Engineer: The target is the LOC100049121 protein from Anura, or possibly one domain of it: MMCGGTGKQRAADTEVQEICEKVKAEFVQKSGVNSSVFEAVSYKTQVVAGTNYFIKAHIGGNKCAHLRVYKRLPHQQEVLSLDSFLLDKTMEEEIVYF

The starting design is an antibody Fv: VH: QVQLQESGPGLVKPSETLSLTCTVSGFSINYYRWHWVRQAPGKGLEWLGVIQFLGLTFYNTPFTSRLTISVDTSKNQFSLKLSSVTAADTAVYYCARLSYIDGAHWGQGTLVTVSS VL: EIVLTQSPDFQSVTPKEKVTITCRASQSIYPFLHWYQQKPDQSPKLLIKHASTLVSGIPSRFSGSGSGTDFTLTINSLEAEDAATYYCQQSFDDIYTFGQGTKLEIK

Predicted complex (target, then binder):
Amino acid sequence: MMCGGTGKQRAADTEVQEICEKVKAEFVQKSGVNSSVFEAVSYKTQVVAGTNYFIKAHIGGNKCAHLRVYKRLPHQQEVLSLDSFLLDKTMEEEIVYF
Amino acid sequence: QVQLQESGPGLVKPSETLSLTCTVSGFSINYYRWHWVRQAPGKGLEWLGVIQFLGLTFYNTPFTSRLTISVDTSKNQFSLKLSSVTAADTAVYYCARLSYIDGAHWGQGTLVTVSS
Amino acid sequence: EIVLTQSPDFQSVTPKEKVTITCRASQSIYPFLHWYQQKPDQSPKLLIKHASTLVSGIPSRFSGSGSGTDFTLTINSLEAEDAATYYCQQSFDDIYTFGQGTKLEIK
């Protein structure tokens, strides 16, 4: 049984922003965050049976959230789930696995 | 390819409500954020407000009492209503999707004149 | 509200000269500042995003720089087609704002 590898921190791109948008409804519902700003800043990946995305998302002002989004394998239609998040992050804080 | 197109009456009488619709094609309005921006003749750009799919809105402070932005997901449209208009509300009105990861997309703009 | 103040308001310039336009924010917003070009009767066109990233398809004579509160748009070797009004715009806060604009004309 293989543990997932860890990825390098990368600048956000279109794919990661689309992941953010697809989980946004669940994030807002669970976090209660009320902001018009929701823009990915950076991310890391972790290979599992699928991929975990650890995304730093700017949510307005000097505030970020870190999202853990699980992307399933292609045969599972790459369905996304928002598995966890951390609030009260600054823009300077680096992503740590959680 | 995302395209945005403003539509609505070009002439509105003072004290009435200015109503515009933005039709989005090539992309689902259920994602990202959808903005209204206006520009009075000879003046600069003025941001009016934004709406998200879940109905969350933010309005520029001077407009909070007069502005309503709404979304109609079945038509892939979002709309602006500005009540109690005066000649100062005469402007070109733009709709836009402002996502700086993916780029900025603007409608062509529509002139609304407030006049008797 | 985050106020963006551009300088100058107006500049008449000779072709092939270097042009510098500044934008000062009322608080730290880096990197969430963007630059637009607007010609008469046209929609705004994004030139620079996130302070310094050149948008695909925009000529390399345009560049952006800045940090914290102070941002600069530079046009190296101005061309006649660059006559336009330029706006800075911030996406740091829930309420977006534009600078008042800088109009460039060709001598």

How does it sit?

Analyst: All structures and outcomes here are computed, with no experimental confirmation. Numbering is sequential along each chain; antibody residues are marked heavy or light, and the rest are the target's.

Heavy CDR1 and CDR2 lie along a helix bearing Q17, E21 and K24 and the loop from N34 to F38. Heavy CDR3 reaches T14 and hydrogen-bonds to E39 on a strand. The light chain meets S35, S36, E39 and a patch around H58, G61 and M91.

Engineer: What does heavy S99->Q do in CDR3?

Analyst: The modelled interface improves, so the mutation is kept. Serine only grazes Q17 and E39, whereas glutamine rests against Q17. Its extra reach probably helps, even though heavy R33 loses its salt bridge to E21.

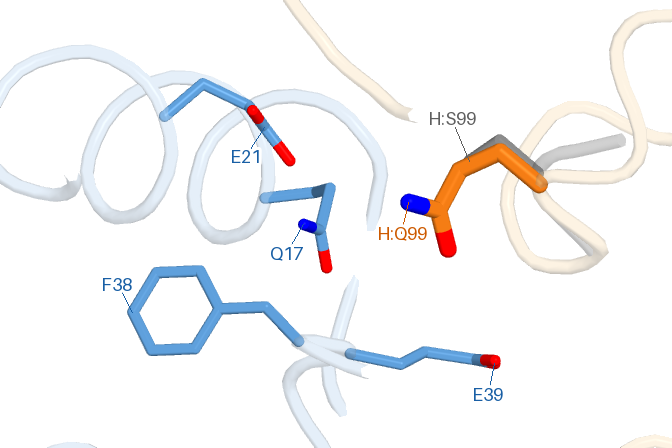
Heavy S99->Q is shown near Q17, E21 and E39, with the old side chain gray, the new one orange and target residues blue. Only one of the repeated predictions is pictured each time, with dashes for its possible hydrogen bonds; a bond that most other predictions lack is treated as absent in the text.

Engineer: And heavy I101->L, in the same loop?

Analyst: It is predicted to bind far worse, and isoleucine stays. Leucine keeps A12, D13 and Q17 but trades E39 for T14, and heavy CDR2 loses some packing. The two are equal in size, so shape seems to matter.

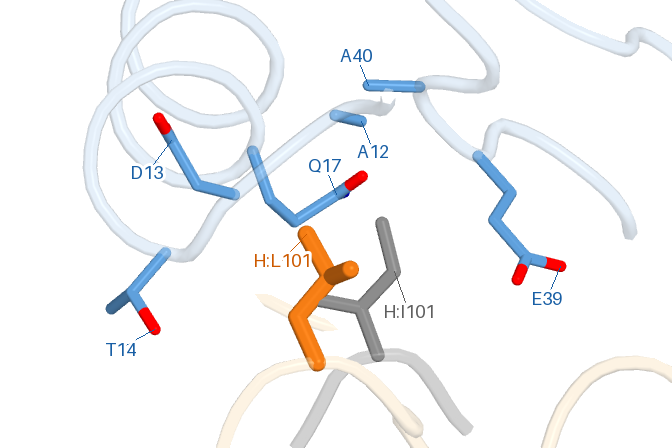
Heavy I101->L is shown with D13, T14, Q17 and E39.

Engineer: How about heavy F53->V + light Y96->P?

Analyst: By the model, this is more likely to bind, and both carry forward. In heavy CDR2, phenylalanine hardly reaches A25, while the compact valine settles against K24 and A25. The salt bridge from heavy R33 also returns. Light position 96 has no lasting contact either way, though an indirect contribution is possible.

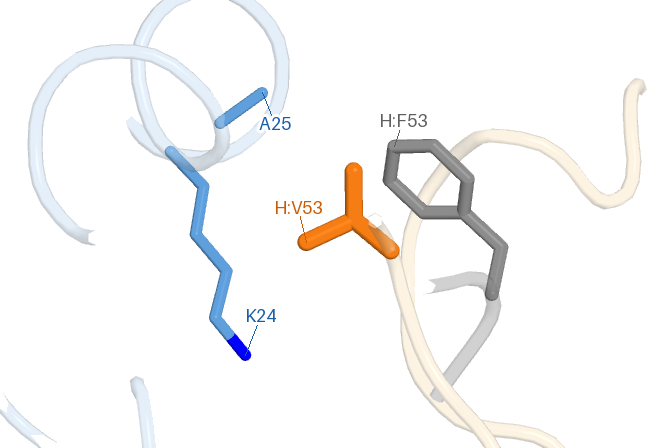
Heavy F53->V appears beside K24 and A25.

Engineer: What happens with light F32->T in CDR1?

Analyst: The modelled interface deteriorates, so phenylalanine remains. Its ring covers H58 and M91, while threonine just brushes H58. The small polar side chain probably buries too little of this patch.

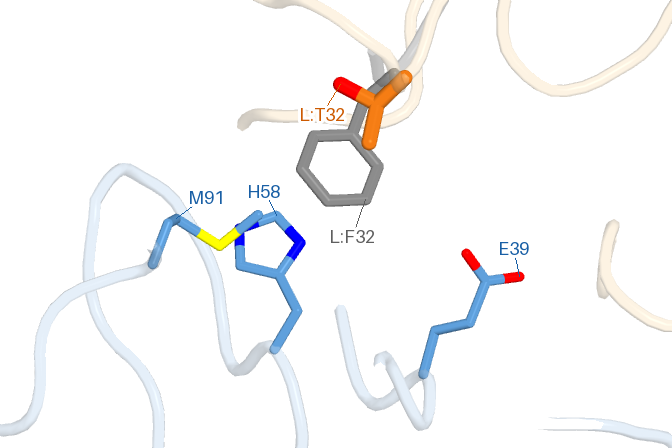
Light F32->T is drawn with E39, H58 and M91.

Engineer: And heavy Q52->D + heavy I101->P?

Analyst: The pair is predicted to bind worse and is dropped. Aspartate turns a hydrogen bond with K24 into a salt bridge but gives up the S35 backbone. Proline, like leucine earlier, exchanges E39 for T14. Either mutation could be responsible.

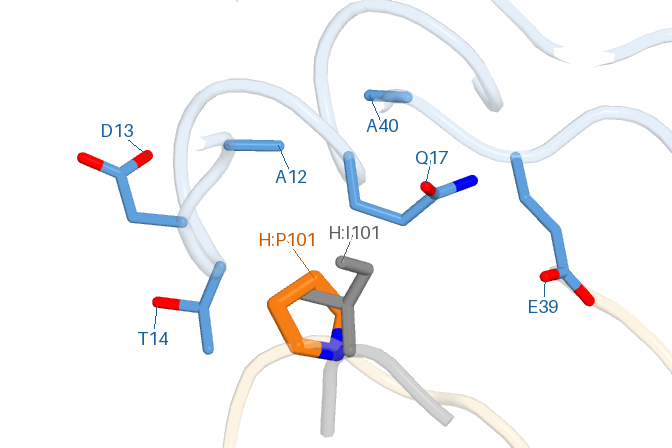
Heavy I101->P is shown among D13, T14, Q17 and E39.

Engineer: What comes of heavy R33->S + heavy Y100->F + heavy D102->L?

Analyst: This step is predicted to bind better, and all three join the best design so far. In CDR1, arginine pairs with E21 but sits near the positive K24; serine instead hydrogen-bonds to that lysine. In CDR3, tyrosine's faint touch on E39 becomes a hydrogen bond from phenylalanine's backbone. Leucine replaces aspartate's bond to T14 with packing along T14, Q17 and E18. Less repulsion and more helix coverage are plausible reasons, but neither is isolated.

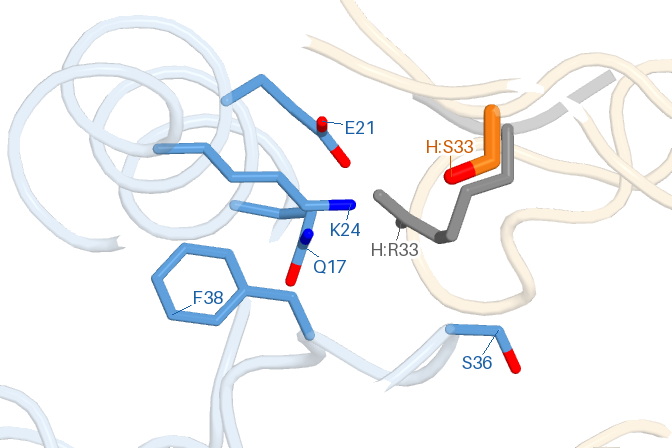
Heavy R33->S appears with E21, K24, S36 and F38.

Engineer: What about light F32->Y + light F92->Y?

Analyst: Predicted binding is about the same, and neither is adopted. Light Y32 still covers H58 and M91. In CDR3, light Y92 adds hydrogen bonds to the G61 and N62 backbones but loses the H58 bond and N62 packing, perhaps an even trade.

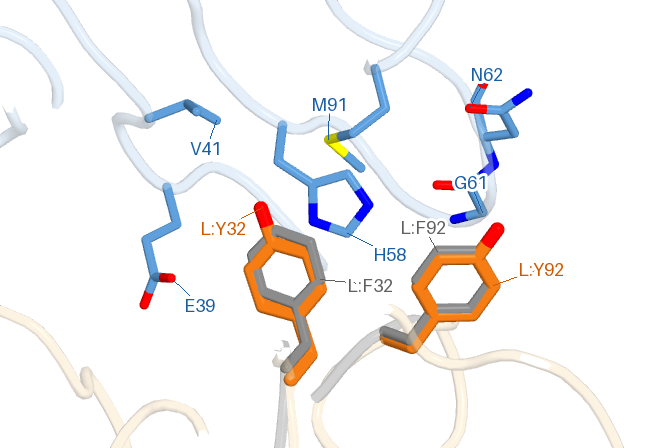
Light F32->Y + light F92->Y is shown with H58, G61, N62 and M91.

Engineer: And heavy L56->V + light F32->L?

Analyst: The modelled interface holds level, so the design stays as it is. Heavy position 56 is marginal with either residue. Light L32 retains H58 without M91, which suggests that H58 packing is the more important loss with threonine.

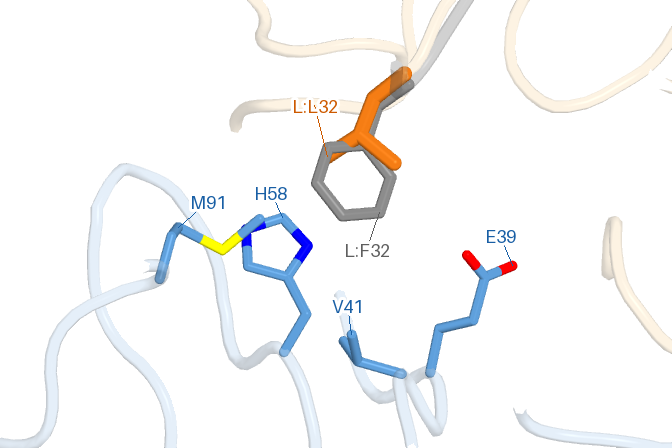
Light F32->L is drawn near V41, H58 and M91.

Engineer: What does light S91->G do in CDR3?

Analyst: It makes little difference to the prediction and is not kept. Both residues merely skim V37 and H58, so removing the side chain apparently costs little.

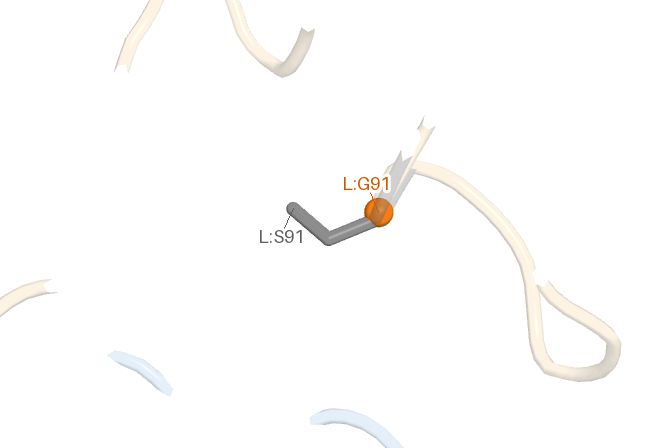
Light S91->G is shown with no target residue close enough to draw.

Engineer: How does heavy Y32->W + light S91->I fare?

Analyst: It is less likely to bind, by the model, and is set aside. Tryptophan in CDR1 gains Q17 packing and a backbone bond to E21, but lacks tyrosine's hydrogen bond to E18. Light I91 stays peripheral. Heavy L54, heavy I101 and heavy L102 each lose some packing, so added bulk at either site may shift the fit.

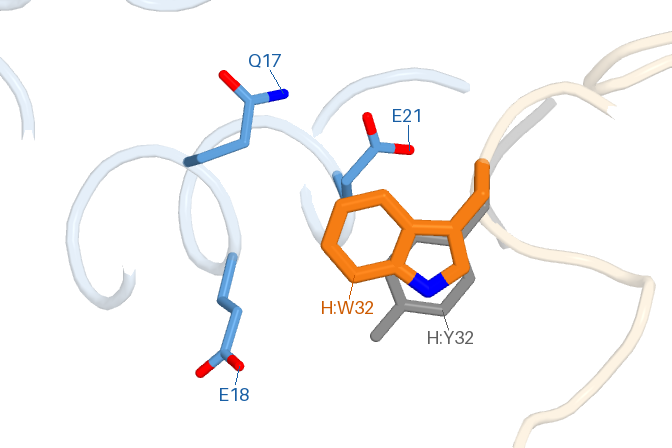
Heavy Y32->W appears beside Q17, E18 and E21.

Engineer: And heavy F27->V + heavy L56->F + heavy L102->V?

Analyst: Predicted binding hardly moves, and none is retained. Heavy position 27 stays off the target, and heavy F56 gains packing on V28. The shorter heavy V102 keeps T14 and Q17 but loses E18, as does heavy Y32. The gains and losses may cancel.

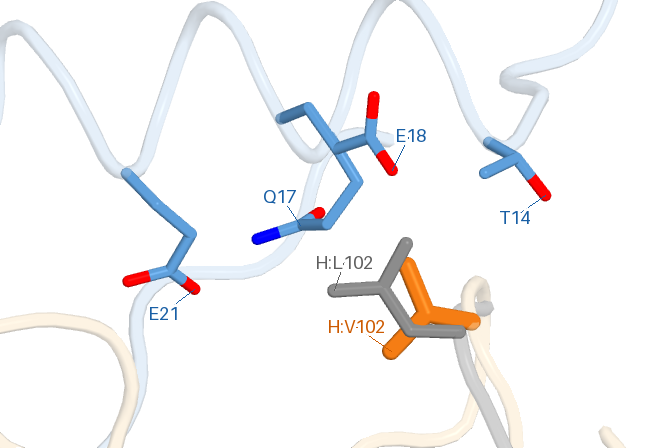
Heavy L102->V is shown with T14, Q17, E18 and E21.

Engineer: What about heavy Q52->H + light Y30->W?

Analyst: The model finds it about as likely to bind, so neither carries forward. Histidine preserves the K24 hydrogen bond and S36 packing. In light CDR1, tryptophan loses tyrosine's contacts with N62, M91 and E92; the contacts don't clearly explain why that is tolerated.

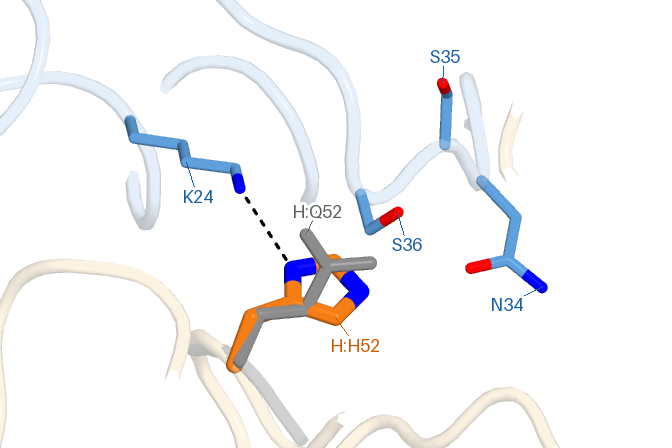
Heavy Q52->H is drawn with K24, N34, S35 and S36.

Engineer: What follows from heavy F58->E + heavy Q99->Y + light F32->W?

Analyst: The modelled interface deteriorates, and the set is discarded. Heavy Y99 swaps the E39 hydrogen bond for bonds to E21 and K24, and light W32 adds V41. In CDR2, the ring of heavy F58 lies across N34, S35 and S36, whereas glutamate finds no stable partner. Uncovering that loop is one possible cause.

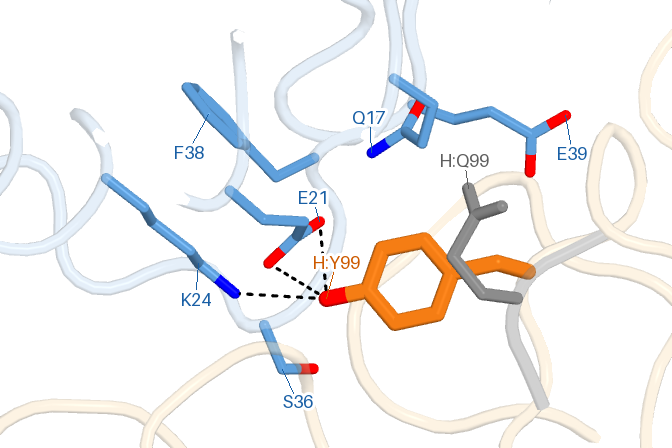
Heavy Q99->Y appears with Q17, E21, K24 and E39.

Engineer: And light S91->N?

Analyst: It is predicted to bind about equally, so serine stays. Asparagine turns a fringe position into a hydrogen-bond partner for E39, but heavy F100 loses its own bond there, apparently an exchange without profit.

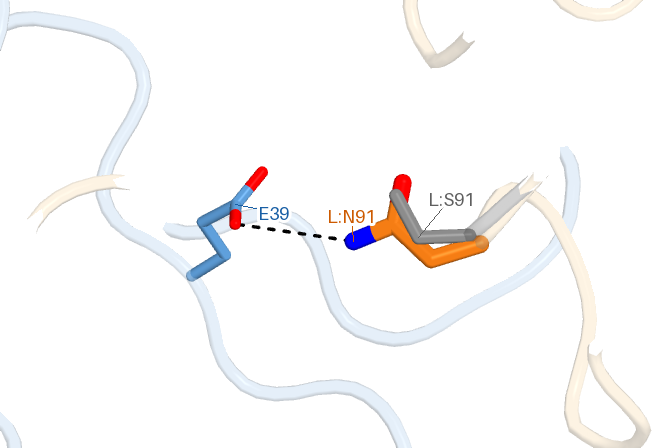
Light S91->N is shown beside E39.

Engineer: How about heavy Q52->L + light F92->Q + light D94->V?

Analyst: Binding is less likely, by the model, and all three are dropped. Leucine cannot make glutamine's hydrogen bonds to K24 and S35, and valine loses aspartate's side-chain bonds to S35 and S36. Light Q92 holds G61 and bonds to N62 but lets go of H58. Placing nonpolar groups against the serine loop may be the cost, though the mutations can't be separated.

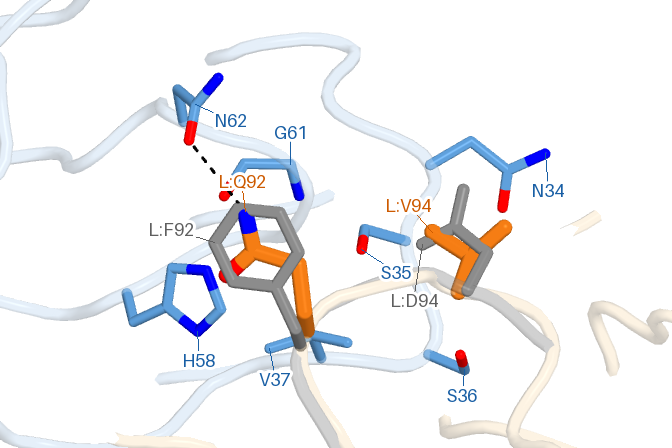
Light F92->Q + light D94->V is drawn with S35, S36, H58, G61 and N62.

Engineer: What does heavy F100->N do?

Analyst: The modelled interface is about as good, and phenylalanine is retained. The backbone bond to E39 fades to a slight touch, and light Y30 loses contacts. Neither the ring nor that bond seems essential.

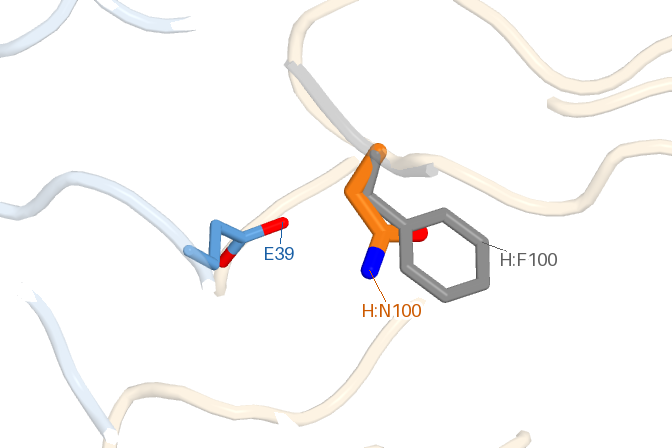
Heavy F100->N appears next to E39.

Engineer: And heavy Y31->K + heavy F100->K + heavy L102->A?

Analyst: This is predicted to bind far worse and is rejected. In CDR1, heavy K31 leaves K22 for E21 and a salt bridge with E18, while heavy K100 keeps the backbone bond to E39. Alanine holds only Q17, giving up T14 and E18. Lost helix coverage or the cost of partly burying lysines could outweigh the new charge pair.

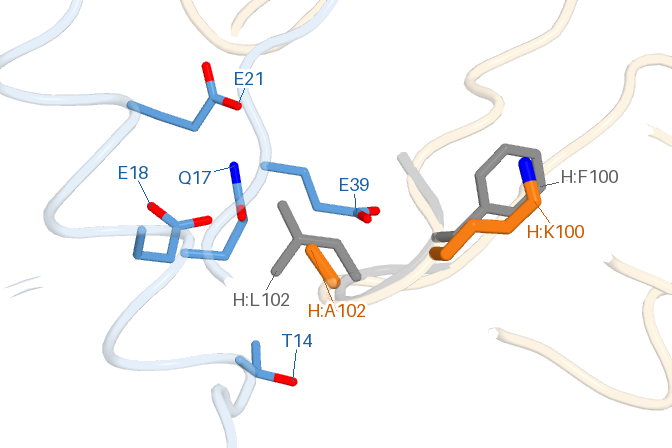
Heavy F100->K + heavy L102->A is shown with T14, Q17, E18 and E39.

Engineer: Which design is best overall?

Analyst: The one carrying heavy R33->S + heavy F53->V + heavy S99->Q + heavy Y100->F + heavy D102->L + light Y96->P. It is predicted to bind far better than the start, with a confidently modelled interface.

Its sequence is: VH: QVQLQESGPGLVKPSETLSLTCTVSGFSINYYSWHWVRQAPGKGLEWLGVIQVLGLTFYNTPFTSRLTISVDTSKNQFSLKLSSVTAADTAVYYCARLQFILGAHWGQGTLVTVSS VL: EIVLTQSPDFQSVTPKEKVTITCRASQSIYPFLHWYQQKPDQSPKLLIKHASTLVSGIPSRFSGSGSGTDFTLTINSLEAEDAATYYCQQSFDDIPTFGQGTKLEIK

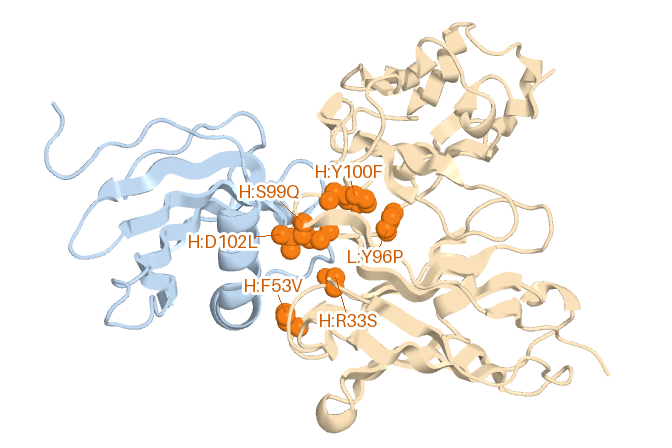
The whole final complex shows the target in pale blue, the binder in pale orange and the side chains changed from the start as orange spheres.

Engineer: So what does this target want from a binder?

Analyst: Along the helix, the predictions favor aliphatic packing from heavy V53, heavy L54 and heavy L102, with neutral hydrogen-bond partners: heavy Y32 for E18, and heavy S33 and heavy Q52 for K24. Between Q17 and E39, single mutations support the long polar heavy Q99 and the beta-branched heavy I101.

At the S35 and S36 loop they favor aromatic heavy F58 and polar light D94, though that evidence comes from combined mutations. H58 suits a sizeable hydrophobic residue at light position 32, while light F92 holds G61 through its backbone.

They argue against leucine at heavy 101 and threonine at light 32 and, less certainly, against cutting heavy 102 down to alanine or stripping hydrogen bonds from the serine loop. A new salt bridge is no guarantee of better predicted binding.